Design review: a two-helix minibinder against a bacterial response regulator receiver protein

The target is a bacterial response regulator receiver protein, and the sequence used may be one domain of it. Such domains typically take up a phosphate group from a partner kinase and pass the signal on.

Target sequence: MRKILIIDDSLYQRRSIRKILSQKPYEIQEATNGREGLEMLKSYQPDCVILDILMPDMDGLAFLATTQKQGETTPIIVLTADIQETTRRECQRLGASAIEYKPLSPLDSEKFLEMVERIIQSKGGAST

The binder is a 64-residue minibinder that lays two helices across the target. The first trial was made on this sequence:

Starting binder sequence: SNKEKIRHILRSLGEHARDFPMVIIELIQLSDPEEIKERYRELEDAEEKIREDMERLRKEIKKL

In silico complex, binder last:
Amino acid sequence: MRKILIIDDSLYQRRSIRKILSQKPYEIQEATNGREGLEMLKSYQPDCVILDILMPDMDGLAFLATTQKQGETTPIIVLTADIQETTRRECQRLGASAIEYKPLSPLDSEKFLEMVERIIQSKGGAST
Amino acid sequence: SNKEKIRHILRSLGEHARDFPMVIIELIQLSDPEEIKERYRELEDAEEKIREDMERLRKEIKKL
């Protein structure tokens, strides 16, 4: 069973993301801030992280910088309301596997789920 | 910079404020008591996050 870690400080947002992911047999855990997210990245060992940028204290850019410095290879998908181009460029520079934007319409949710599945499979894929 | 920190807080505040109408739309349509309670907790969470962002904003505004 594939494991996903959601890192977002908003209870509503975490439920919204969990609802989208519920269409697949994922095991899901949640962190409410970046520091908790770093702890759970080690303890839960997810196959993929879904990361918000706009969080207090340790924001998502700081999370990405920390995981990159630590050599973390778990794919990190950014899902954020921060539409600034500078944020997008920094996420790319810091090794985000994808950058997607809130809010997700029903059609966007379907495409988001397909993208999550592709990213997980590319990391978990063995040889032919 | 202080100005960029204020902008970051304002973006966070805007995100949390948008959770309110989204939760309210769902809450209006529910009849199951446990779902109503869960959506209400989400509304309370959004209110708390807004208050925290306002407090951070107040501190930065004082530095101007």

The site is a patch of mixed character. Target Asp8, Asp9, Asp52, Asp57 and Asp59 make part of it strongly acidic, with target Lys102 close by. Target Leu54, Met55 and Pro56 offer a greasy loop, with Ala81 and Gln84 nearby. On the other side, target Leu11, Tyr12, Gln13 and Arg15 form a helical surface that is part greasy, part polar and, at Arg15, positively charged. The binder's first helix runs past all of these regions, while its second helix mostly meets Leu11, Arg15 and Asp9.

Everything below, structures and outcomes alike, comes from computation; no effect has been checked at the bench.

Trial 1 was H16F/D45N. The takeaway for this pair: binding was predicted to deteriorate badly, and the parent sequence stayed as it was. In the parent, binder His16 hydrogen-bonded to target Asp9, and binder Asp45 hydrogen-bonded to the backbone of target Leu11 while resting against that residue. The variant gave no reliable predicted pose, so its new contacts cannot be read. Phenylalanine cannot replace histidine's hydrogen bond, which may have contributed, but the two swaps were not separated.

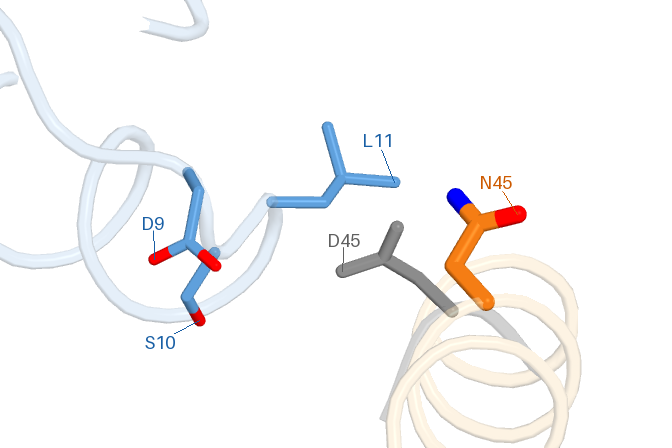
Close-up of D45N from trial 1, laid onto the earlier design's pose, with the old side chain gray, the new one orange, and target Asp9, Ser10 and Leu11 blue. Throughout, dashed lines are the polar contacts of just the one model drawn; the description keeps to bonds found in a majority of the models.

Trial 2 was E15K. Engagement of the target by this variant was predicted to intensify, and the swap was carried forward into the parent sequence. Binder Glu15 had paired with target Lys102 but sat near target Asp52, a like charge. Lys15 instead formed salt bridges with target Asp8, Asp9 and Asp52, and hydrogen-bonded to the backbone of Leu54, at the price of sitting near Lys102. A positive charge probably suits this acidic pocket better than a negative one.

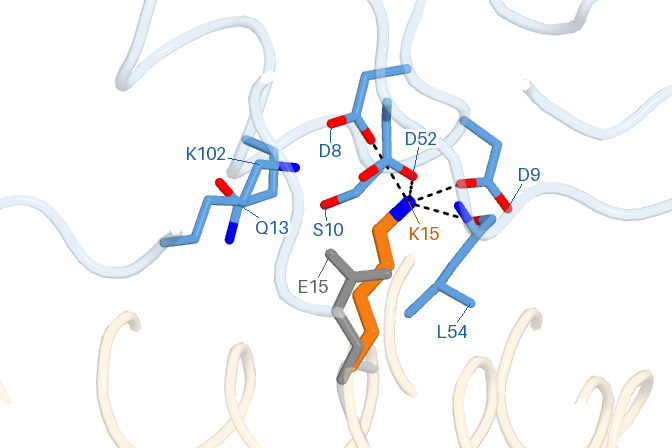
Close-up of E15K, with target Asp8, Asp9, Ser10, Gln13, Asp52, Leu54 and Lys102 drawn.

Trial 3 was R11H/D45M. Swapped into the parent sequence, the pair was predicted to impair binding severely, and it was not kept. Binder His11 held the contacts Arg11 had made, lying against target Leu54 and Gln84 and hydrogen-bonding to Gln84. Met45, however, made only slight contact with target Leu11, and the hydrogen bond to that residue's backbone was gone, as was the one from binder Lys49 to the backbone of Asp9. Methionine's side chain has no polar group suited to replacing aspartate's bond, a likely part of the loss, though the pair was tested together.

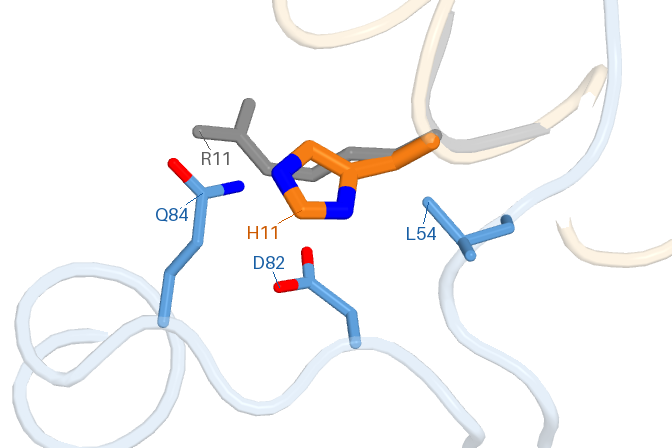
Close-up of R11H, with target Leu54, Asp82 and Gln84 drawn.

Trial 4 was V23I/R41E. Under this pair, the predicted affinity hardly moved, and the parent sequence was retained. Binder Val23 lay against target Tyr12, and Ile23 did the same. Binder residue 41 only grazed target Leu11, whether as arginine or glutamate. The first swap exchanges one greasy side chain for a slightly larger one, and the second falls at the margin of the interface, which fits the small effect.

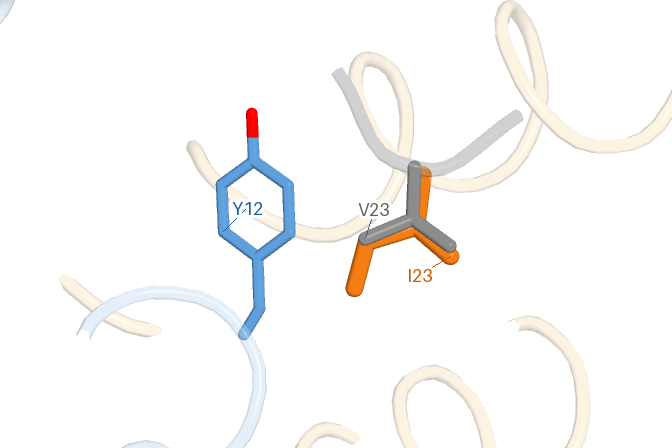
Close-up of V23I, with target Tyr12 drawn.

Trial 5 was E26Y/E42F. When we introduced this pair, the model predicted much looser binding, and the parent sequence stood. Binder Glu26 and Glu42 had each formed a salt bridge with target Arg15. Tyr26 still hydrogen-bonded to Arg15 and lay against it, and Phe42 rested on Leu11 and Arg15, but both salt bridges were lost. Aromatic contact seems a poor substitute for two negative charges here, though the share of each swap is unknown.

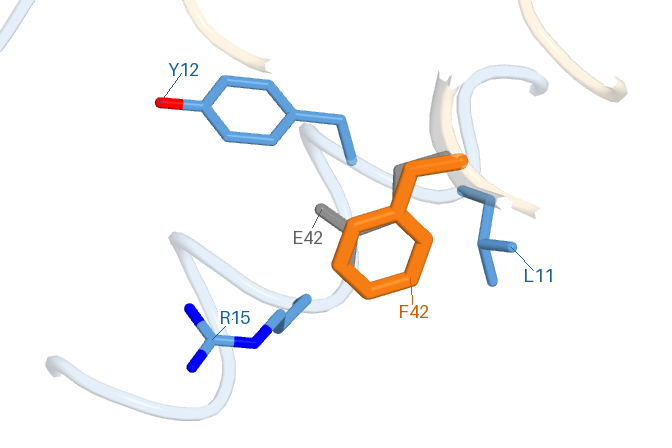
Close-up of E42F, with target Leu11, Tyr12 and Arg15 drawn.

Trial 6 was E26H. The flag on this swap was a possible affinity loss, by prediction, and it was not carried forward. Binder Glu26 alone was changed, and its salt bridge with target Arg15 disappeared; His26 made only marginal contact with Tyr12 and Arg15. Binder His16 also stopped touching target Ser10. Histidine has no negative charge to offer Arg15, which probably explains much of the drop.

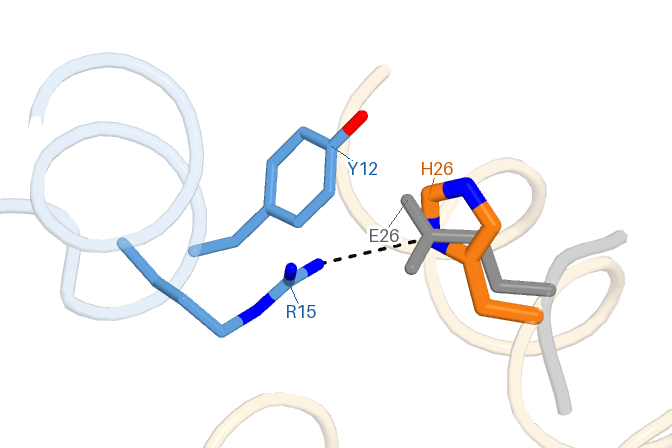
Close-up of E26H, with target Tyr12 and Arg15 drawn.

Trial 7 was D19E. The takeaway for this swap: binding was predicted to hold steady, and the parent sequence kept Asp19. Both acids hydrogen-bonded to target Ser10 and Gln13 and lay against Tyr12. The longer side chain kept the same charge and, evidently, enough room to keep the same partners. The contact between binder His16 and Ser10 was again lost, without an evident cost.

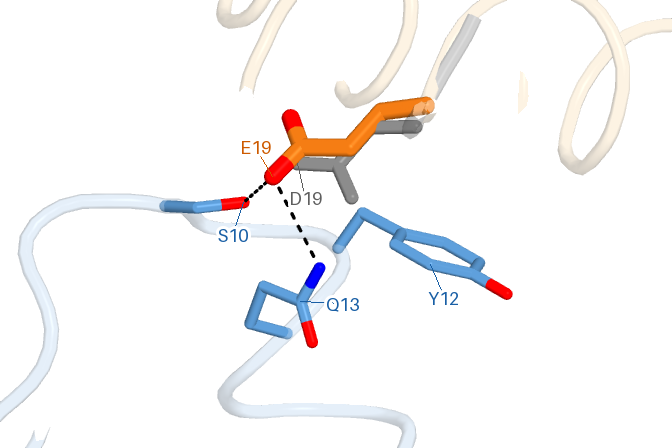
Close-up of D19E, with target Ser10, Tyr12 and Gln13 drawn.

Trial 8 was M22G/E26K. Engagement of the target by this variant was predicted to wane sharply, and the parent sequence was unchanged. Binder Met22 had rested on target Tyr12, while Gly22 scarcely reached it. Lys26 lost the salt bridge with target Arg15 and only brushed Tyr12. Binder Arg39 also came away from Arg15, although the backbone of binder Glu38 gained a hydrogen bond to it. Losing a greasy side chain and reversing a charge both plausibly hurt; the trial does not apportion the damage.

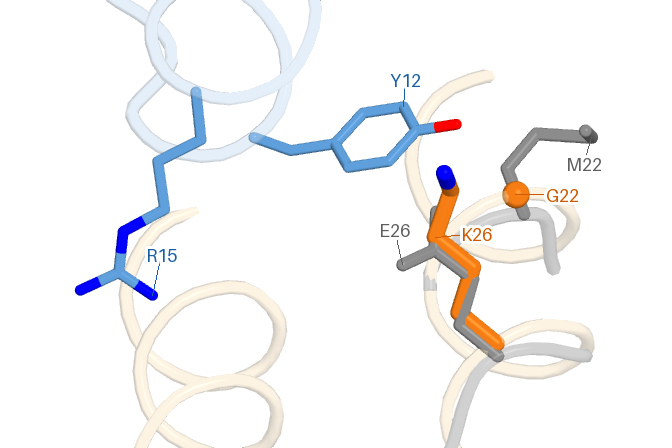
Close-up of M22G and E26K, with target Tyr12 and Arg15 drawn.

Trial 9 was R18E/E42I. Swapped into the parent sequence, this pair was predicted to impair binding severely, so neither change was kept. Ile42 still lay against target Leu11, Tyr12 and Arg15, as Glu42 had, but could not form the salt bridge with Arg15. Binder Arg18 had made only a faint contact with target Ala81, and Glu18 made no lasting one. The missing charge at position 42 is a reasonable suspect, but R18E was changed alongside it.

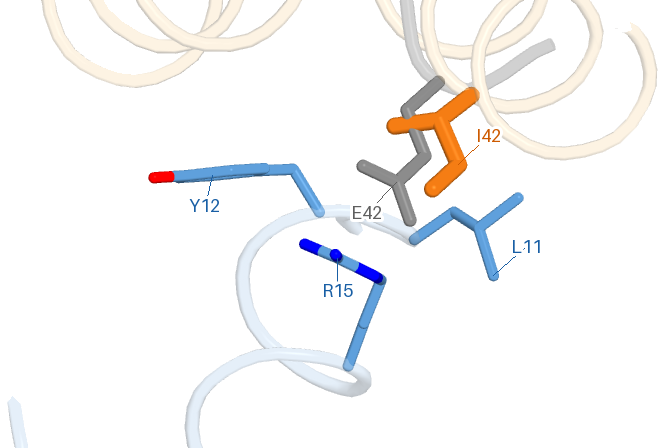
Close-up of E42I, with target Leu11, Tyr12 and Arg15 drawn.

Trial 10 was R18V/M22L. Under this pair, the affinity was predicted to move downward, and the parent sequence remained in place. Leu22 lay against target Tyr12 just as Met22 had. Val18 lost the faint touch on Ala81, and binder His16 no longer touched Ser10. These small differences do not clearly account for the result.

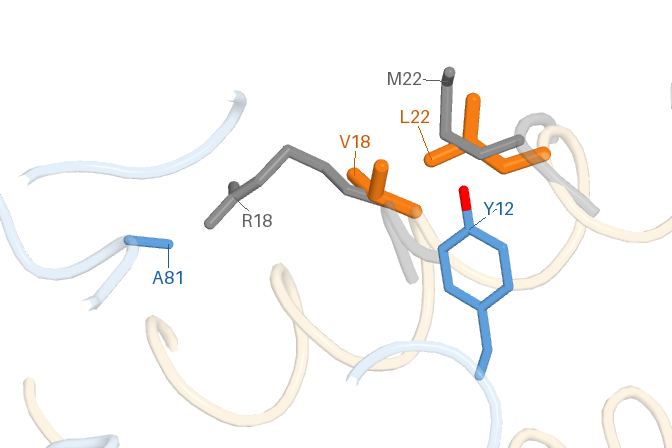
Close-up of R18V and M22L, with target Tyr12 and Ala81 drawn.

Trial 11 was D19Y/E42S. When we introduced this pair, the model predicted much looser binding, and the parent sequence was kept. Binder Asp19 had hydrogen-bonded to target Ser10 and Gln13, and Glu42 had paired with Arg15. No dependable pose came out for the variant, so the replacements' contacts are unknown. Both swaps remove a negative charge, and tyrosine is far bulkier than aspartate; either could matter.

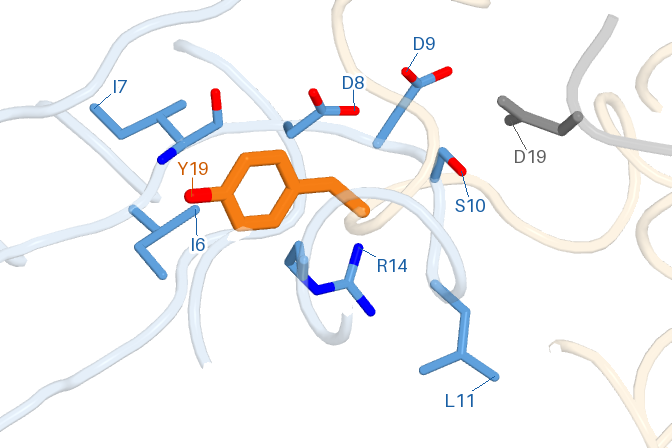
Close-up of D19Y, laid onto the earlier design's pose, with target Ile6, Ile7, Asp8, Asp9, Ser10, Leu11 and Arg14 drawn.

Trial 12 was S12V/V23I. The flag on this pair was a possible affinity gain, by prediction, and both swaps entered the parent sequence. Binder Ser12 had barely met target Leu54; Val12 lay against both Leu54 and Met55. Ile23 kept the contact with Tyr12, as it had in trial 4. A greasy side chain facing a greasy loop is a sensible reason for the gain, although S12V was never tried alone.

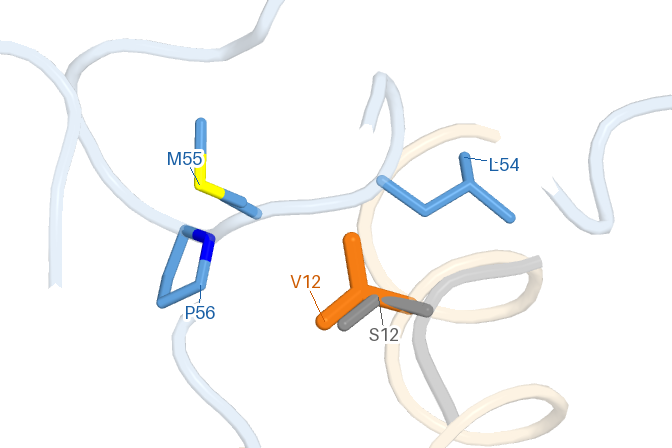
Close-up of S12V, with target Leu54, Met55 and Pro56 drawn.

Trial 13 was R11L. The takeaway for this swap: binding was predicted to hold steady, and the parent sequence kept Arg11. Leu11 on the binder still rested on target Leu54 but gave up Gln84. Binder Arg7 then hydrogen-bonded to Gln84, which may have made up for the loss.

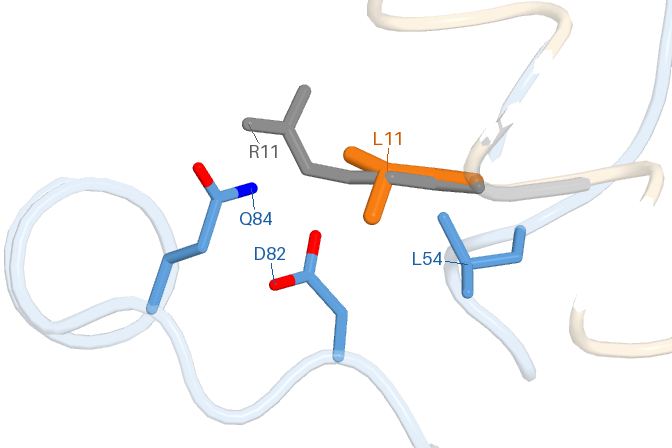
Close-up of R11L, with target Leu54, Asp82 and Gln84 drawn.

Trial 14 was R18I. Engagement of the target by this variant was predicted to wane, and the swap was dropped. Binder Arg18 had only skimmed target Ala81, and Ile18 had no stable contact at all. So slight a change in contacts does not explain the drop.

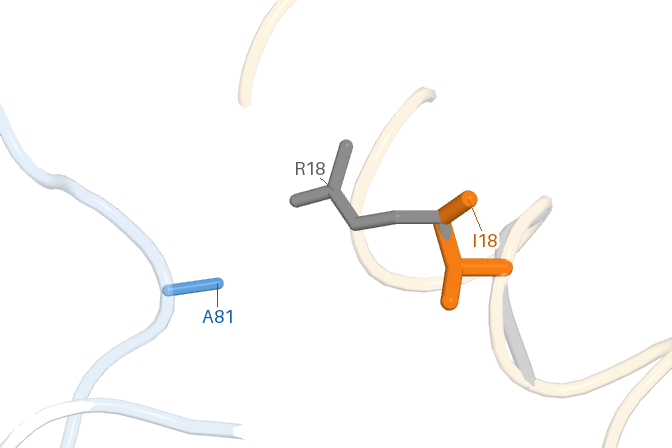
Close-up of R18I, with target Ala81 drawn.

Trial 15 was R41H/K49Y. Swapped into the parent sequence, this pair was predicted to impair binding, and it was left out. Tyr49 kept a hydrogen bond to the backbone of target Asp9 but now lay against Ser10. Meanwhile binder Asp45 lost both its hydrogen bond to the backbone of Leu11 and its contact with that residue, and Glu42 drew away from Tyr12. His41 lost a contact that was slight to begin with. The bulkier tyrosine may have disturbed its neighbours, but the pair was not split.

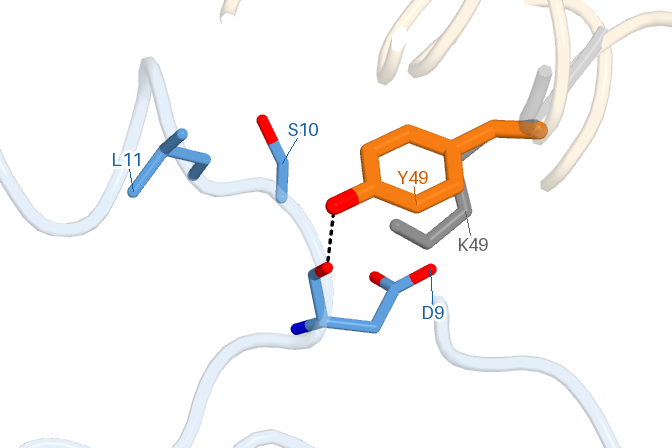
Close-up of K49Y, with target Asp9, Ser10 and Leu11 drawn.

Trial 16 was K15H. Under this swap, the affinity was predicted to move downward, and Lys15 stayed. His15 touched target Gln13, Leu54, Ala81 and Lys102, but lost the salt bridges with Asp8, Asp9 and Asp52 and the hydrogen bond to the backbone of Leu54. More neighbours did not make up for losing lysine's charged contacts, it seems.

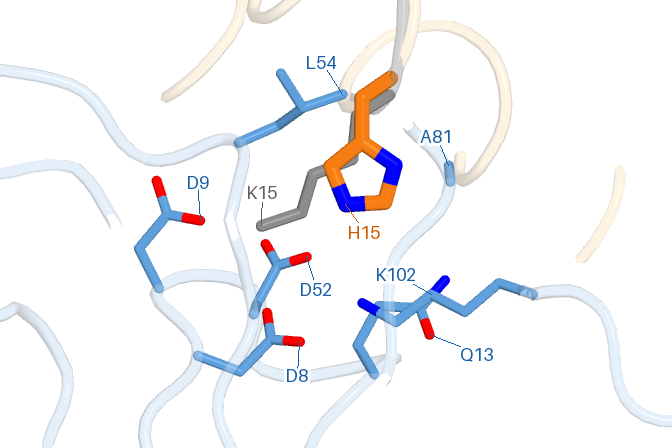
Close-up of K15H, with target Asp8, Asp9, Gln13, Asp52, Leu54, Ala81 and Lys102 drawn.

The best design overall was therefore the one from trial 12, carrying S12V, E15K and V23I. It was predicted to bind far better than the starting binder, with a confidently modelled interface.

Final binder sequence: SNKEKIRHILRVLGKHARDFPMIIIELIQLSDPEEIKERYRELEDAEEKIREDMERLRKEIKKL

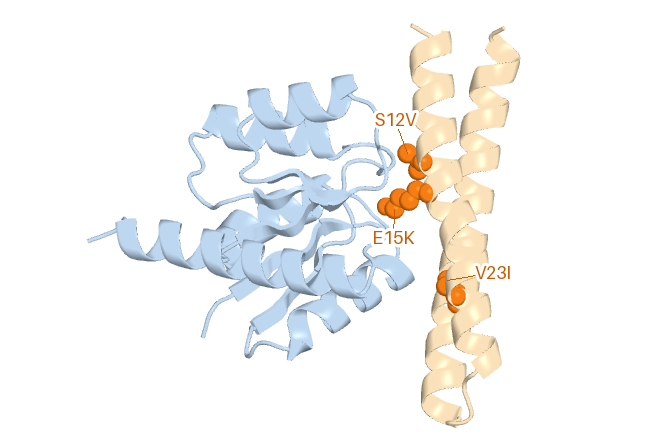
The whole final complex, with the target pale blue, the binder pale orange, and the side chains that differ from the start shown as orange spheres.

What does this target want from a binder? The predictions favor a positive charge at position 15, facing target Asp8, Asp9 and Asp52: lysine did better there than glutamate or histidine. They favor negative charges facing target Arg15. At position 26, glutamate outdid histidine alone, and tyrosine and lysine fared badly in pairs. At position 42, every replacement of glutamate (phenylalanine, isoleucine, serine) came with a large predicted loss, though always beside another swap.

Position 19 suits a short acid, aspartate or glutamate, near Ser10 and Gln13; tyrosine appeared only in a failing pair. Asp45 seems worth keeping for its bond to the backbone of Leu11, since both pairs that replaced it fared far worse. Greasy side chains suit position 23, against Tyr12, and probably position 12, against Leu54 and Met55. At position 22, methionine is the safe choice: glycine and leucine both came with losses, but in pairs.

Position 11 looks tolerant, since leucine served about as well as arginine. Arg18 is best left alone even though its contacts do not show why. Above all, the predictions advise against giving up charge pairing with Arg15 or the acidic pocket merely to gain surface contact.